# A nanobody against an acidic and hydrophobic helical surface

A surface that sets carboxylates beside exposed hydrocarbon asks two things of a binder: it must cover the nonpolar side chains without stripping the charges of water or leaving them unpaired. The target here, a histidine kinase/HSP90-like ATPase domain-containing protein from Eubacteriales, posed this problem across a largely helical site.

Target sequence: MNRMSLTVPASDEWGLVVRTSLGAVGVMANLSLDVIDDLRSAVEEAFDLVTHQERLVEKVTLSCKIEDGLIHIILEAQRAPDAQACDLMDPEVAQLIIGTLVTEVKLEGDQCGIYTVKMSLPTGA

Starting nanobody: QVQLQESGGGLVQAGGSLRLSCAVSGIDFSRAFPYWYRQAPGKQRELVAIINYRGYALYADSAKGRFTISRDNTKNTVYLQMDNLKPEDTAVYYCNAYRGGVEYWGQGTQVTVSS

A model of the two together, with the target as the first chain:
Amino acid sequence: MNRMSLTVPASDEWGLVVRTSLGAVGVMANLSLDVIDDLRSAVEEAFDLVTHQERLVEKVTLSCKIEDGLIHIILEAQRAPDAQACDLMDPEVAQLIIGTLVTEVKLEGDQCGIYTVKMSLPTGA
Amino acid sequence: QVQLQESGGGLVQAGGSLRLSCAVSGIDFSRAFPYWYRQAPGKQRELVAIINYRGYALYADSAKGRFTISRDNTKNTVYLQMDNLKPEDTAVYYCNAYRGGVEYWGQGTQVTVSS
Repeated sequence: MNRMSLTVPASDEWGLVVRTSLGAVGVMANLSLDVIDDLRSAVEEAFDLVTHQERLVEKVTLSCKIEDGLIHIILEAQRAPDAQACDLMDPEVAQLIIGTLVTEVKLEGDQCGIYTVKMSLPTGA
Repeated sequence: QVQLQESGGGLVQAGGSLRLSCAVSGIDFSRAFPYWYRQAPGKQRELVAIINYRGYALYADSAKGRFTISRDNTKNTVYLQMDNLKPEDTAVYYCNAYRGGVEYWGQGTQVTVSS
């Protein structure tokens, strides 16, 4: 089964590694350059979404699998154990934005923010 | 420092048109996702339109067919063209941008549609 995962520190410089890895996966899945660019943009927004939440995020895990003509992508935040007061954020805009870049997006979160983004899109022909 | 500056609001007769503009600075606009919200008196805020960097736009049902969102990356500006305005379009219209997991809000511009 074609799958990979990697875990990086939750910082902007390591977000580059995540986006670059997805670029390589996109080439392997026969995506066009425009689709790869959209995928990298979607992952960039997802990475920023999970790292800029109210709870401190220590690490981010990217998981990908290619199955039945679809590429499945999961971005998960590992949040620090500390409790803190959180203002509720409305994820509506993030959902819409990422949804303009990939075929399907699902967000999982709580009062402090989104900690999981799941995305999918078809592989190339 | 991120700044969003709305303009183009005002008073207009029903059936008329207005074009809202929003200049955005302090973020990389070409990678940002600008959008418009509005809030009528006594109502919850509602998304009006959003546009991505390829020009793909999504509209609220109340705006479809009458409003057009567009962007000019050379001027770092997002526009909302509003045609066939109705009194129920009366609201404060907020320019917004999404970048890097953060929503940025403008101060809003009043649009009033008289019958």

Residues are numbered sequentially along each chain, not by an antibody scheme. All structures and binding effects were model predictions, and experiments might show otherwise.

At the outset, the nanobody's CDR2 reached target Asp34, Asp37 and Asp38, while residues from all three CDRs lay along the stretch from target Val93 to Leu101.

## Along the hydrophobic helix

The Y35F+E103D change was predicted to hurt binding severely. Binder Tyr35 in CDR1 and Glu103 in CDR3 had both rested on target Val93. With one lacking its hydroxyl and the other shortened, no reliable complex emerged, and neither could be blamed alone.

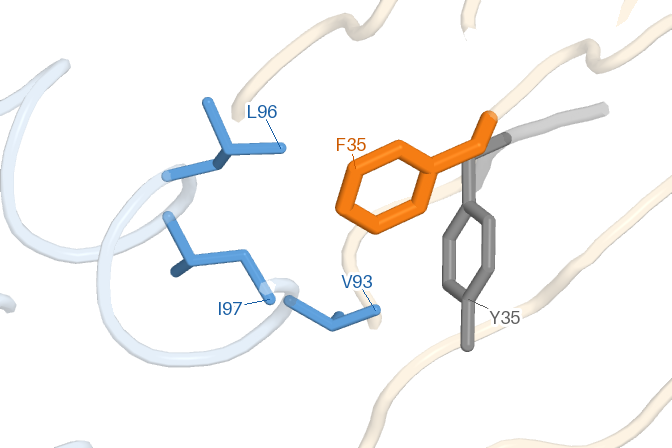
Y35F beside target Val93, Leu96 and Ile97, with the old side chain gray, the new one orange and target residues blue. In every panel, a dashed line is a polar contact in that particular model; a bond that most other predictions lack is treated as absent in the text.

The computed verdict on L58I was improved binding. In CDR2, Leu58 had touched target Leu96 and Thr100, whereas isoleucine touched only Thr100. The contacts did not explain the gain, though β-branching may have suited the local strand. This became the working design.

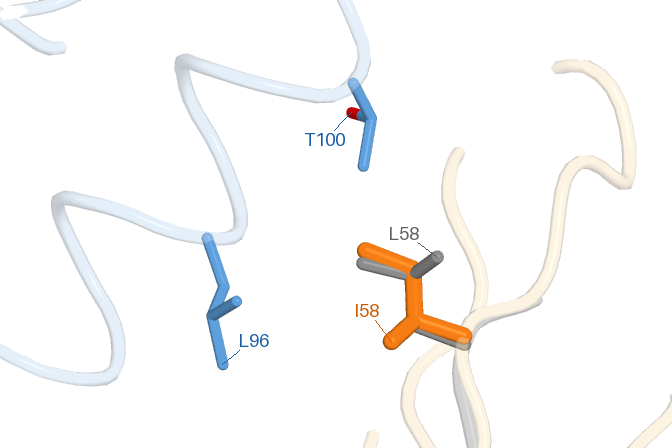
L58I with target Leu96 and Thr100.

After F33Y+V102I, the predicted affinity was far lower. Phe33 in CDR1 had lain against target Glu45, Ile97 and Leu101, while Val102 in CDR3 had made no lasting contact. The variant could not be placed with confidence.

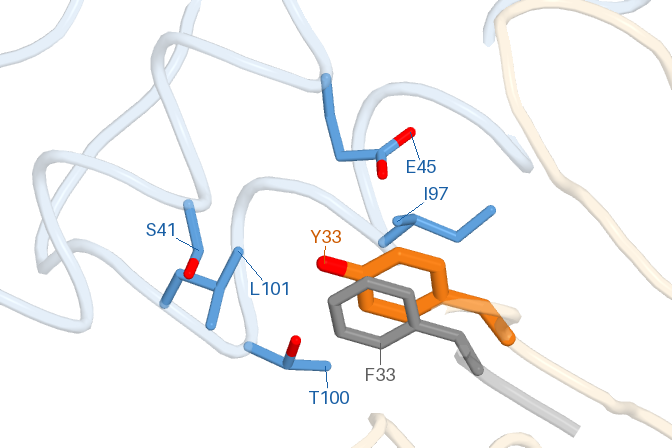
F33Y with target Ser41, Glu45, Ile97, Thr100 and Leu101.

Incorporating F33Y alone was also predicted to reduce affinity sharply. Again no dependable pose was found, so in this background the added hydroxyl was enough to unsettle the model.

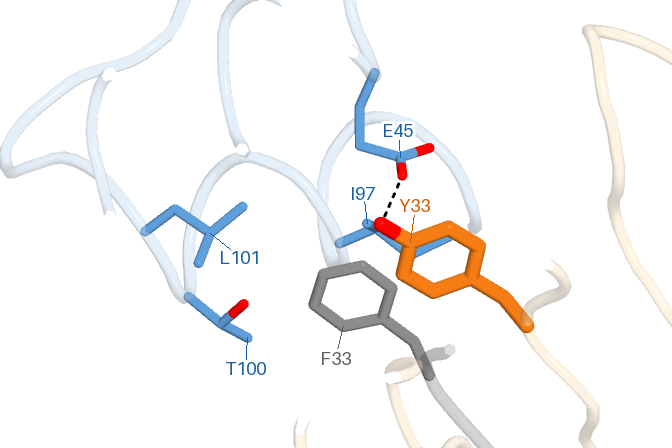
F33Y near target Glu45, Ile97, Thr100 and Leu101.

## The CDR3 loop

Given G100K+G101V, the variant was expected to surpass the working design. Binder Gly100 had hydrogen-bonded through its backbone to target Glu45, and Gly101 had only grazed the surface. Lys100 scarcely reached target Asp48, but Val101 settled against target Asp48, Leu49 and His52.

Binder Asn52 also gained a hydrogen bond to the backbone of target Thr100, while binder Arg31 and Arg99 lost polar contacts. The new packing plausibly outweighed those losses, and both substitutions were carried forward.

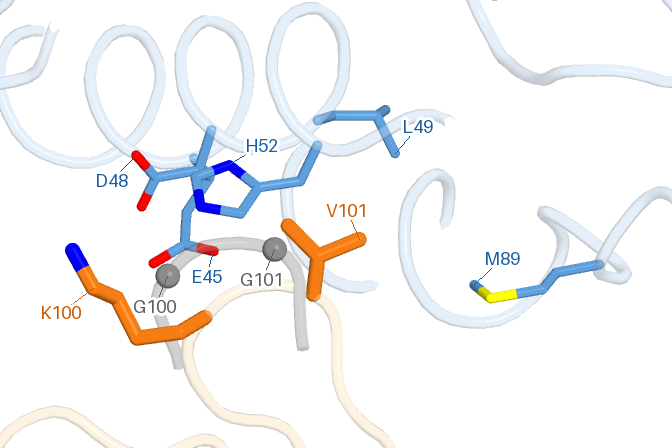
G100K+G101V with target Glu45, Asp48, Leu49 and His52.

## Around target Thr100 and Val93

Grafting I58D onto the working design loosened its modelled grip. Isoleucine had leaned on target Thr100, and aspartate held no steady contact. A short, charged side chain was probably a poor cover for the threonine methyl group.

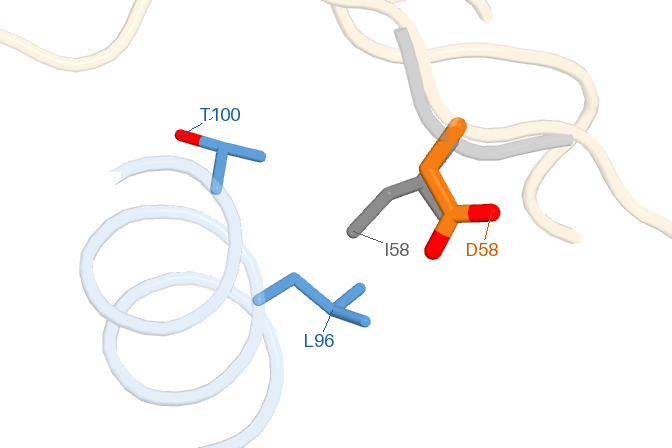
I58D with target Leu96 and Thr100.

The I50F+N52L change was predicted to hurt binding greatly. In CDR2, Ile50 had packed against target Ile97, and Asn52 had hydrogen-bonded to the side chain and backbone of target Thr100. Leucine could not offer those bonds and phenylalanine may have been too bulky. No credible pose remained.

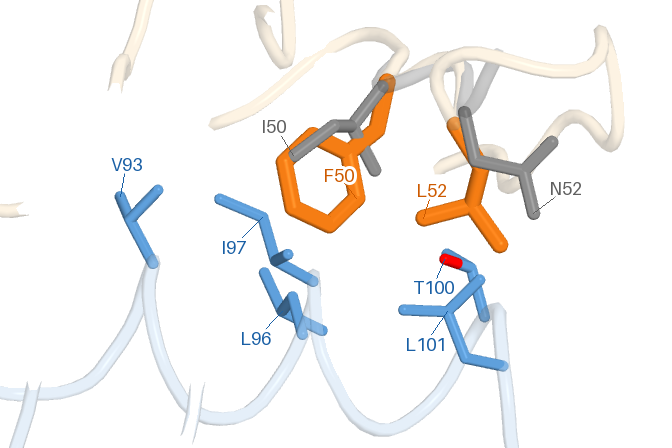
I50F+N52L, laid onto the earlier design's pose, near target Ile97 and Thr100.

The computed verdict on Y35F alone was reduced binding. Phenylalanine kept the contact with target Val93 and added Ile97, but binder Tyr37 lost its hydrogen bond to target Glu92, and binder Tyr98 left target Ala94. The hydroxyl may have helped position these neighbors.

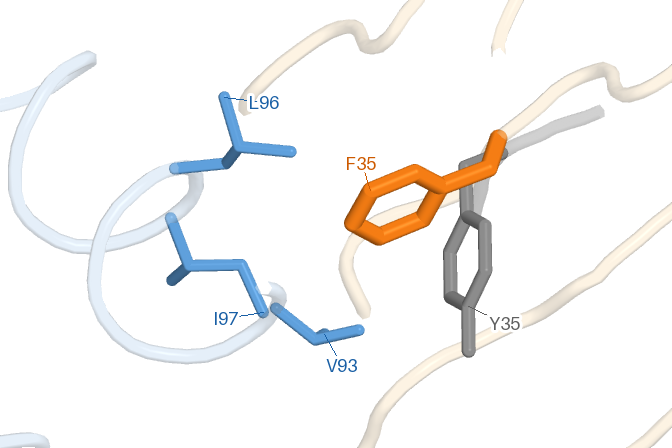
Y35F with target Val93, Leu96 and Ile97.

After R31H+Y35V, the predicted affinity was lower. Arg31 in CDR1 had by then paired with target Glu44, and histidine, shorter and mostly neutral, did not replace that salt bridge. Val35 fell short of target Val93. Binder Glu103 also left that residue, and the bond from binder Tyr37 to target Glu92 again disappeared.

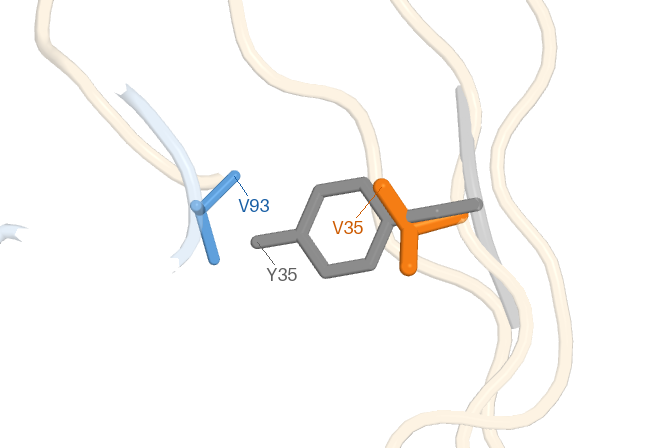
Y35V with target Val93.

## CDR2 and the adjoining side chains

Incorporating Y53S+Y56G left the predicted affinity about the same. Binder Tyr53 had hydrogen-bonded to target Asp38 and Ser41 and touched Leu101, none of which serine maintained. Gly56 hardly met target Thr100, where the tyrosine had rested. Binder Asn52 gained contact with target Leu101, but the contacts did not explain why losing both rings cost so little. The pair was not retained.

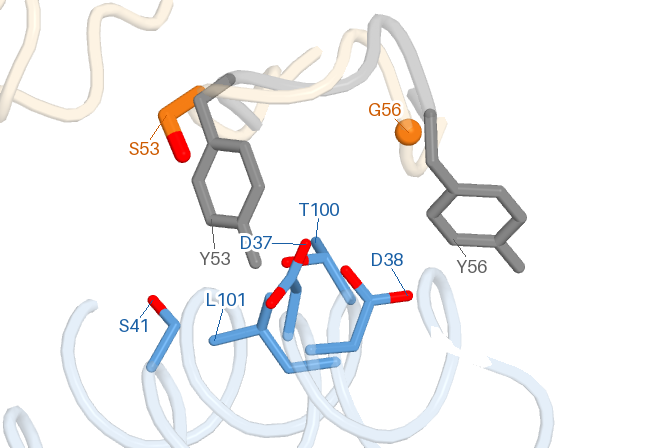
Y53S+Y56G with target Asp38, Ser41, Thr100 and Leu101.

Given F33L+I50M, the variant was expected to fall far short of the working design. Both original binder residues had covered target Ile97, and their replacements gave no trustworthy pose. Hydrophobicity without the original shapes was apparently insufficient.

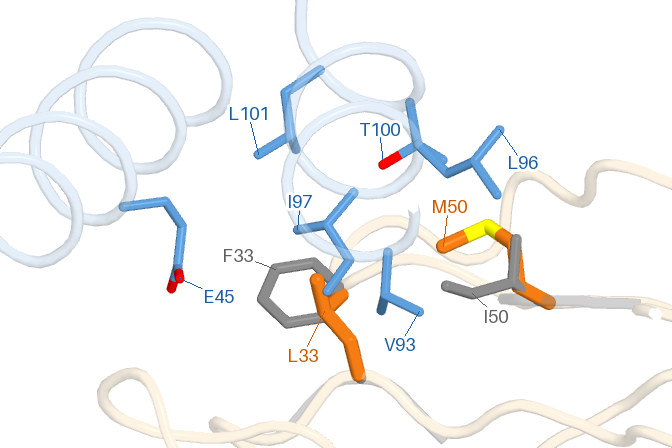
F33L+I50M, laid onto the earlier design's pose, near target Glu45, Ile97 and Leu101.

Grafting N52D+E103M onto the working design greatly loosened its modelled grip. Aspartate removed the amide donor facing target Thr100 and brought negative charge toward an acidic site, while methionine replaced the glutamate on target Val93. The binding mode became uncertain, and either substitution could have been responsible.

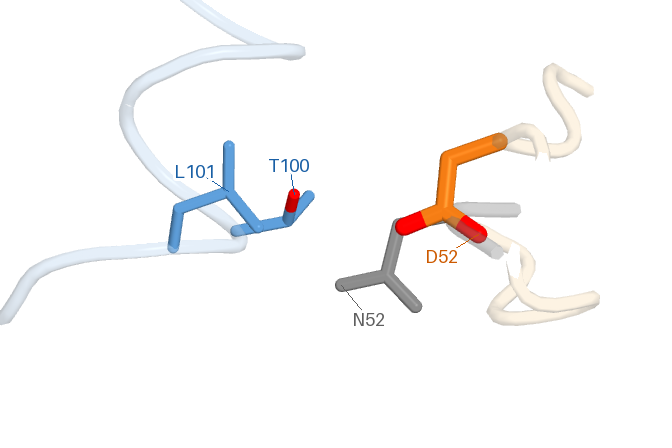
N52D with target Thr100 and Leu101.

## The groove between target Glu45 and Ile97

The F33Y+Y56G change was predicted to help binding. Tyr33 kept the phenylalanine's contacts with target Glu45, Ile97 and Leu101, while Gly56 largely withdrew from target Thr100. Binder Asn52 reached target Leu101, and binder Tyr53 gained contact with target Asp37, trading its bond to Ser41 for one to the Asp38 backbone. Binder Arg54 lost its bond to the backbone of target Asp34.

Both substitutions entered the working design. Because F33Y had fared badly before, its acceptance probably depended on Gly56, the altered CDR3 or both.

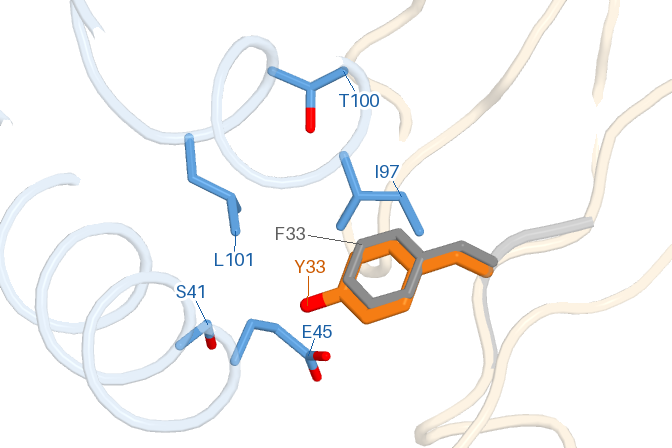
F33Y among target Ser41, Glu45, Ile97, Thr100 and Leu101.

The computed verdict on Y33F+I50V was reduced binding. Phe33 met the same target residues as tyrosine, but the smaller Val50 only brushed target Ile97. Binder Tyr53 and Arg54 also lost packing against the target's aspartates. A gap at position 50 was a plausible cause, though it was not tested separately.

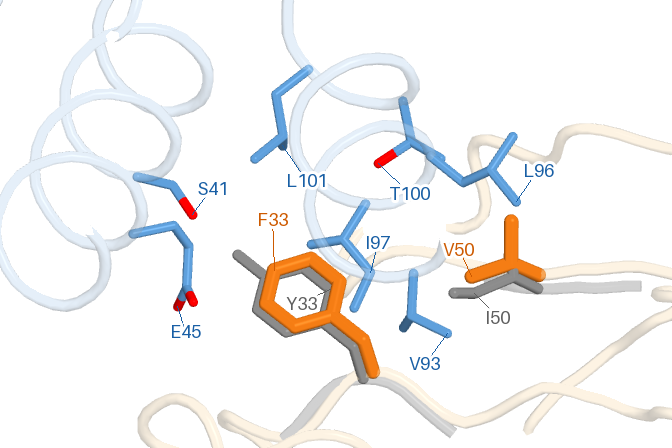
Y33F+I50V with target Glu45, Leu96, Ile97 and Leu101.

After I58L+V101G, the predicted affinity was far lower. Leu58 touched target Leu96 and Thr100, as Ile58 did by this stage, whereas Gly101 gave up target Asp48, Leu49 and His52. The missing valine offered the clearer explanation, although leucine had already proved less favorable at position 58.

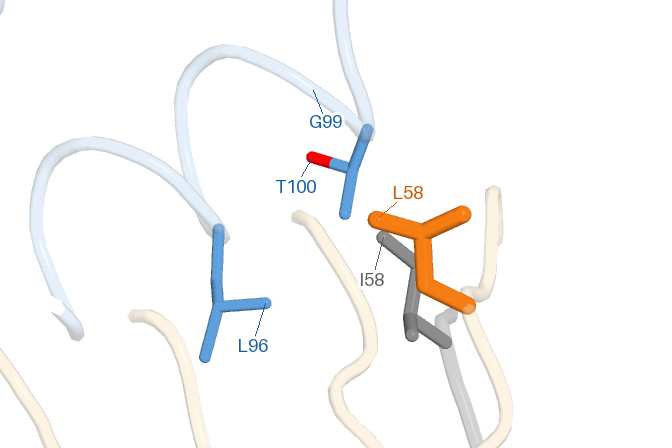
I58L with target Leu96, Gly99 and Thr100.

Incorporating Y33E+E103K was predicted to reduce affinity steeply. It exchanged the binder's ring for a carboxylate beside target Glu45 and Ile97, and reversed the charge next to target Val93. No convincing complex formed, perhaps because of repulsion and lost nonpolar cover.

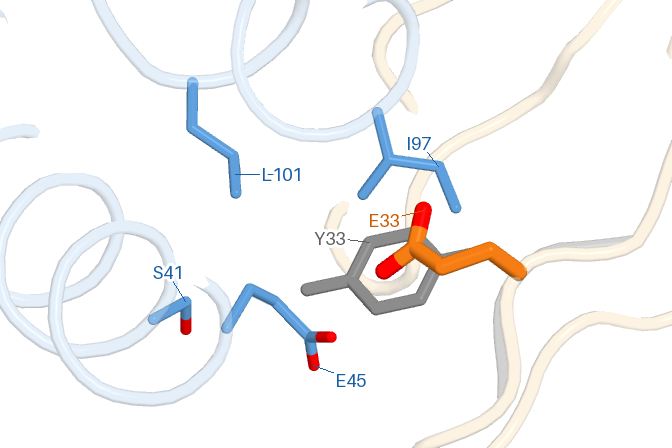
Y33E, laid onto the earlier design's pose, near target Glu45, Ile97 and Leu101.

Given Y33W, the variant was expected to bind far more weakly than the working design. Tryptophan preserved the packing and even added a hydrogen bond to target Glu45. However, binder Tyr53 returned to target Ser41, losing its packing on Asp37 and Asp38 and its bond to the Asp38 backbone. The larger ring seemed to displace its neighbor.

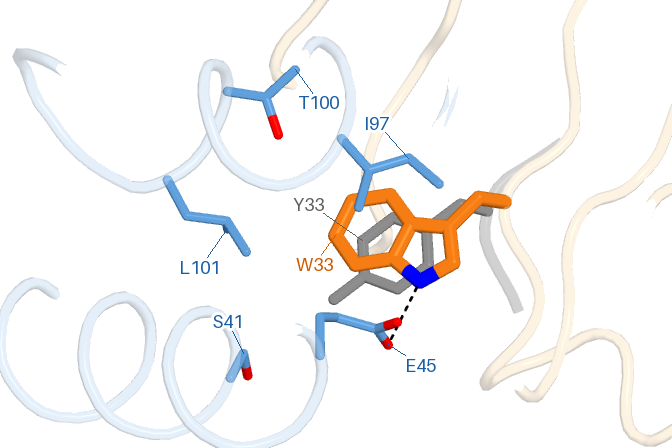
Y33W with target Ser41, Glu45, Ile97 and Leu101.

## CDR3 from target Asp48 to Ile97

Grafting K100R+V101G onto the working design loosened its modelled grip considerably. Arg100 formed salt bridges with target Asp12 and Asp48, which lysine had only skimmed, but Gly101 again vacated the patch around target Leu49. Exposed ion pairs, which compete with water, apparently could not repay the lost packing.

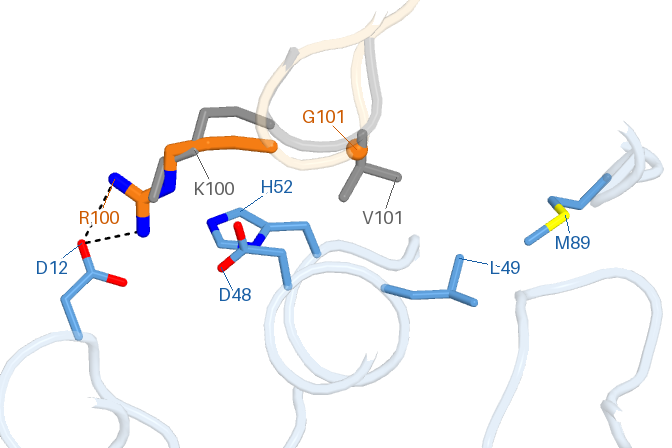
K100R+V101G with target Asp12, Asp48, Leu49 and His52.

The Y98S change was predicted to hurt binding severely. Binder Tyr98 had spanned target Val93, Ala94 and Ile97, while serine just brushed Ile97. Binder Tyr33 also lost contact with target Glu45, suggesting that Tyr98 both covered the helix and supported the other ring.

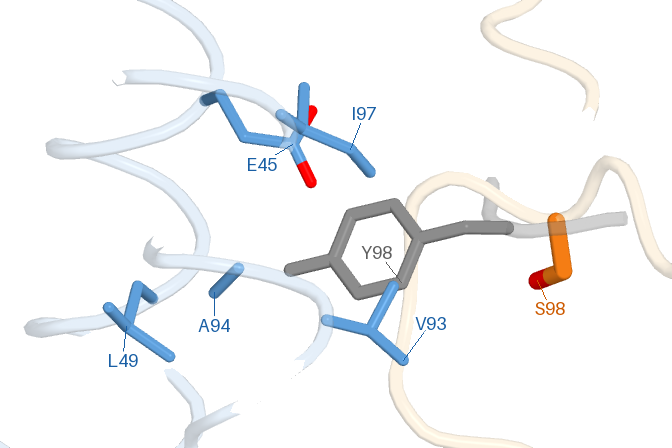
Y98S with target Glu45, Val93, Ala94 and Ile97.

## The interface as a whole

The best design overall carried F33Y+Y56G+L58I+G100K+G101V. It was predicted to bind far better than the starting nanobody, with a confidently modelled interface.

Final nanobody: QVQLQESGGGLVQAGGSLRLSCAVSGIDFSRAYPYWYRQAPGKQRELVAIINYRGGAIYADSAKGRFTISRDNTKNTVYLQMDNLKPEDTAVYYCNAYRKVVEYWGQGTQVTVSS

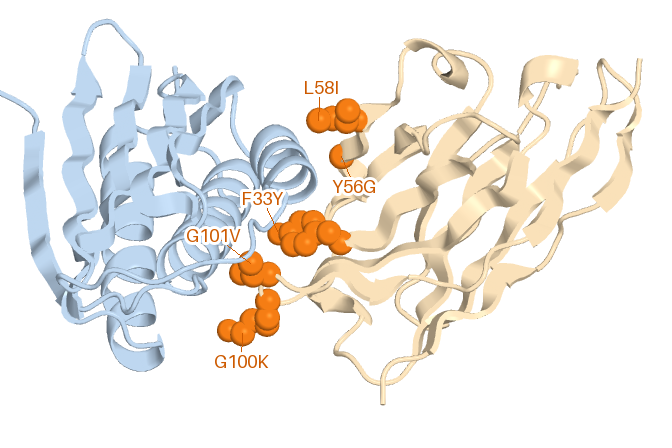
The final complex, with the target pale blue, the binder pale orange and side chains that differ from the start as orange spheres.

The predictions favored close, well-shaped cover of the target's hydrophobic helix: binder Tyr98 and Tyr35 over target Val93, isoleucines at binder positions 50 and 58, and a single aromatic ring at 33, with tyrosine suiting only the later background. They also favored binder Val101 against the patch around target Leu49, and a neutral amide at 52 facing target Thr100. Binder Arg31, Tyr53 and Arg54 met the target's acidic residues, although their individual worth was not isolated.

The predictions disfavored tryptophan at 33, serine at 98 and aspartate at 58, along with combinations that put acid at 33 or 52, reshaped position 50 or restored glycine at 101. Added hydrogen bonds and salt bridges did not rescue designs that had lost packing.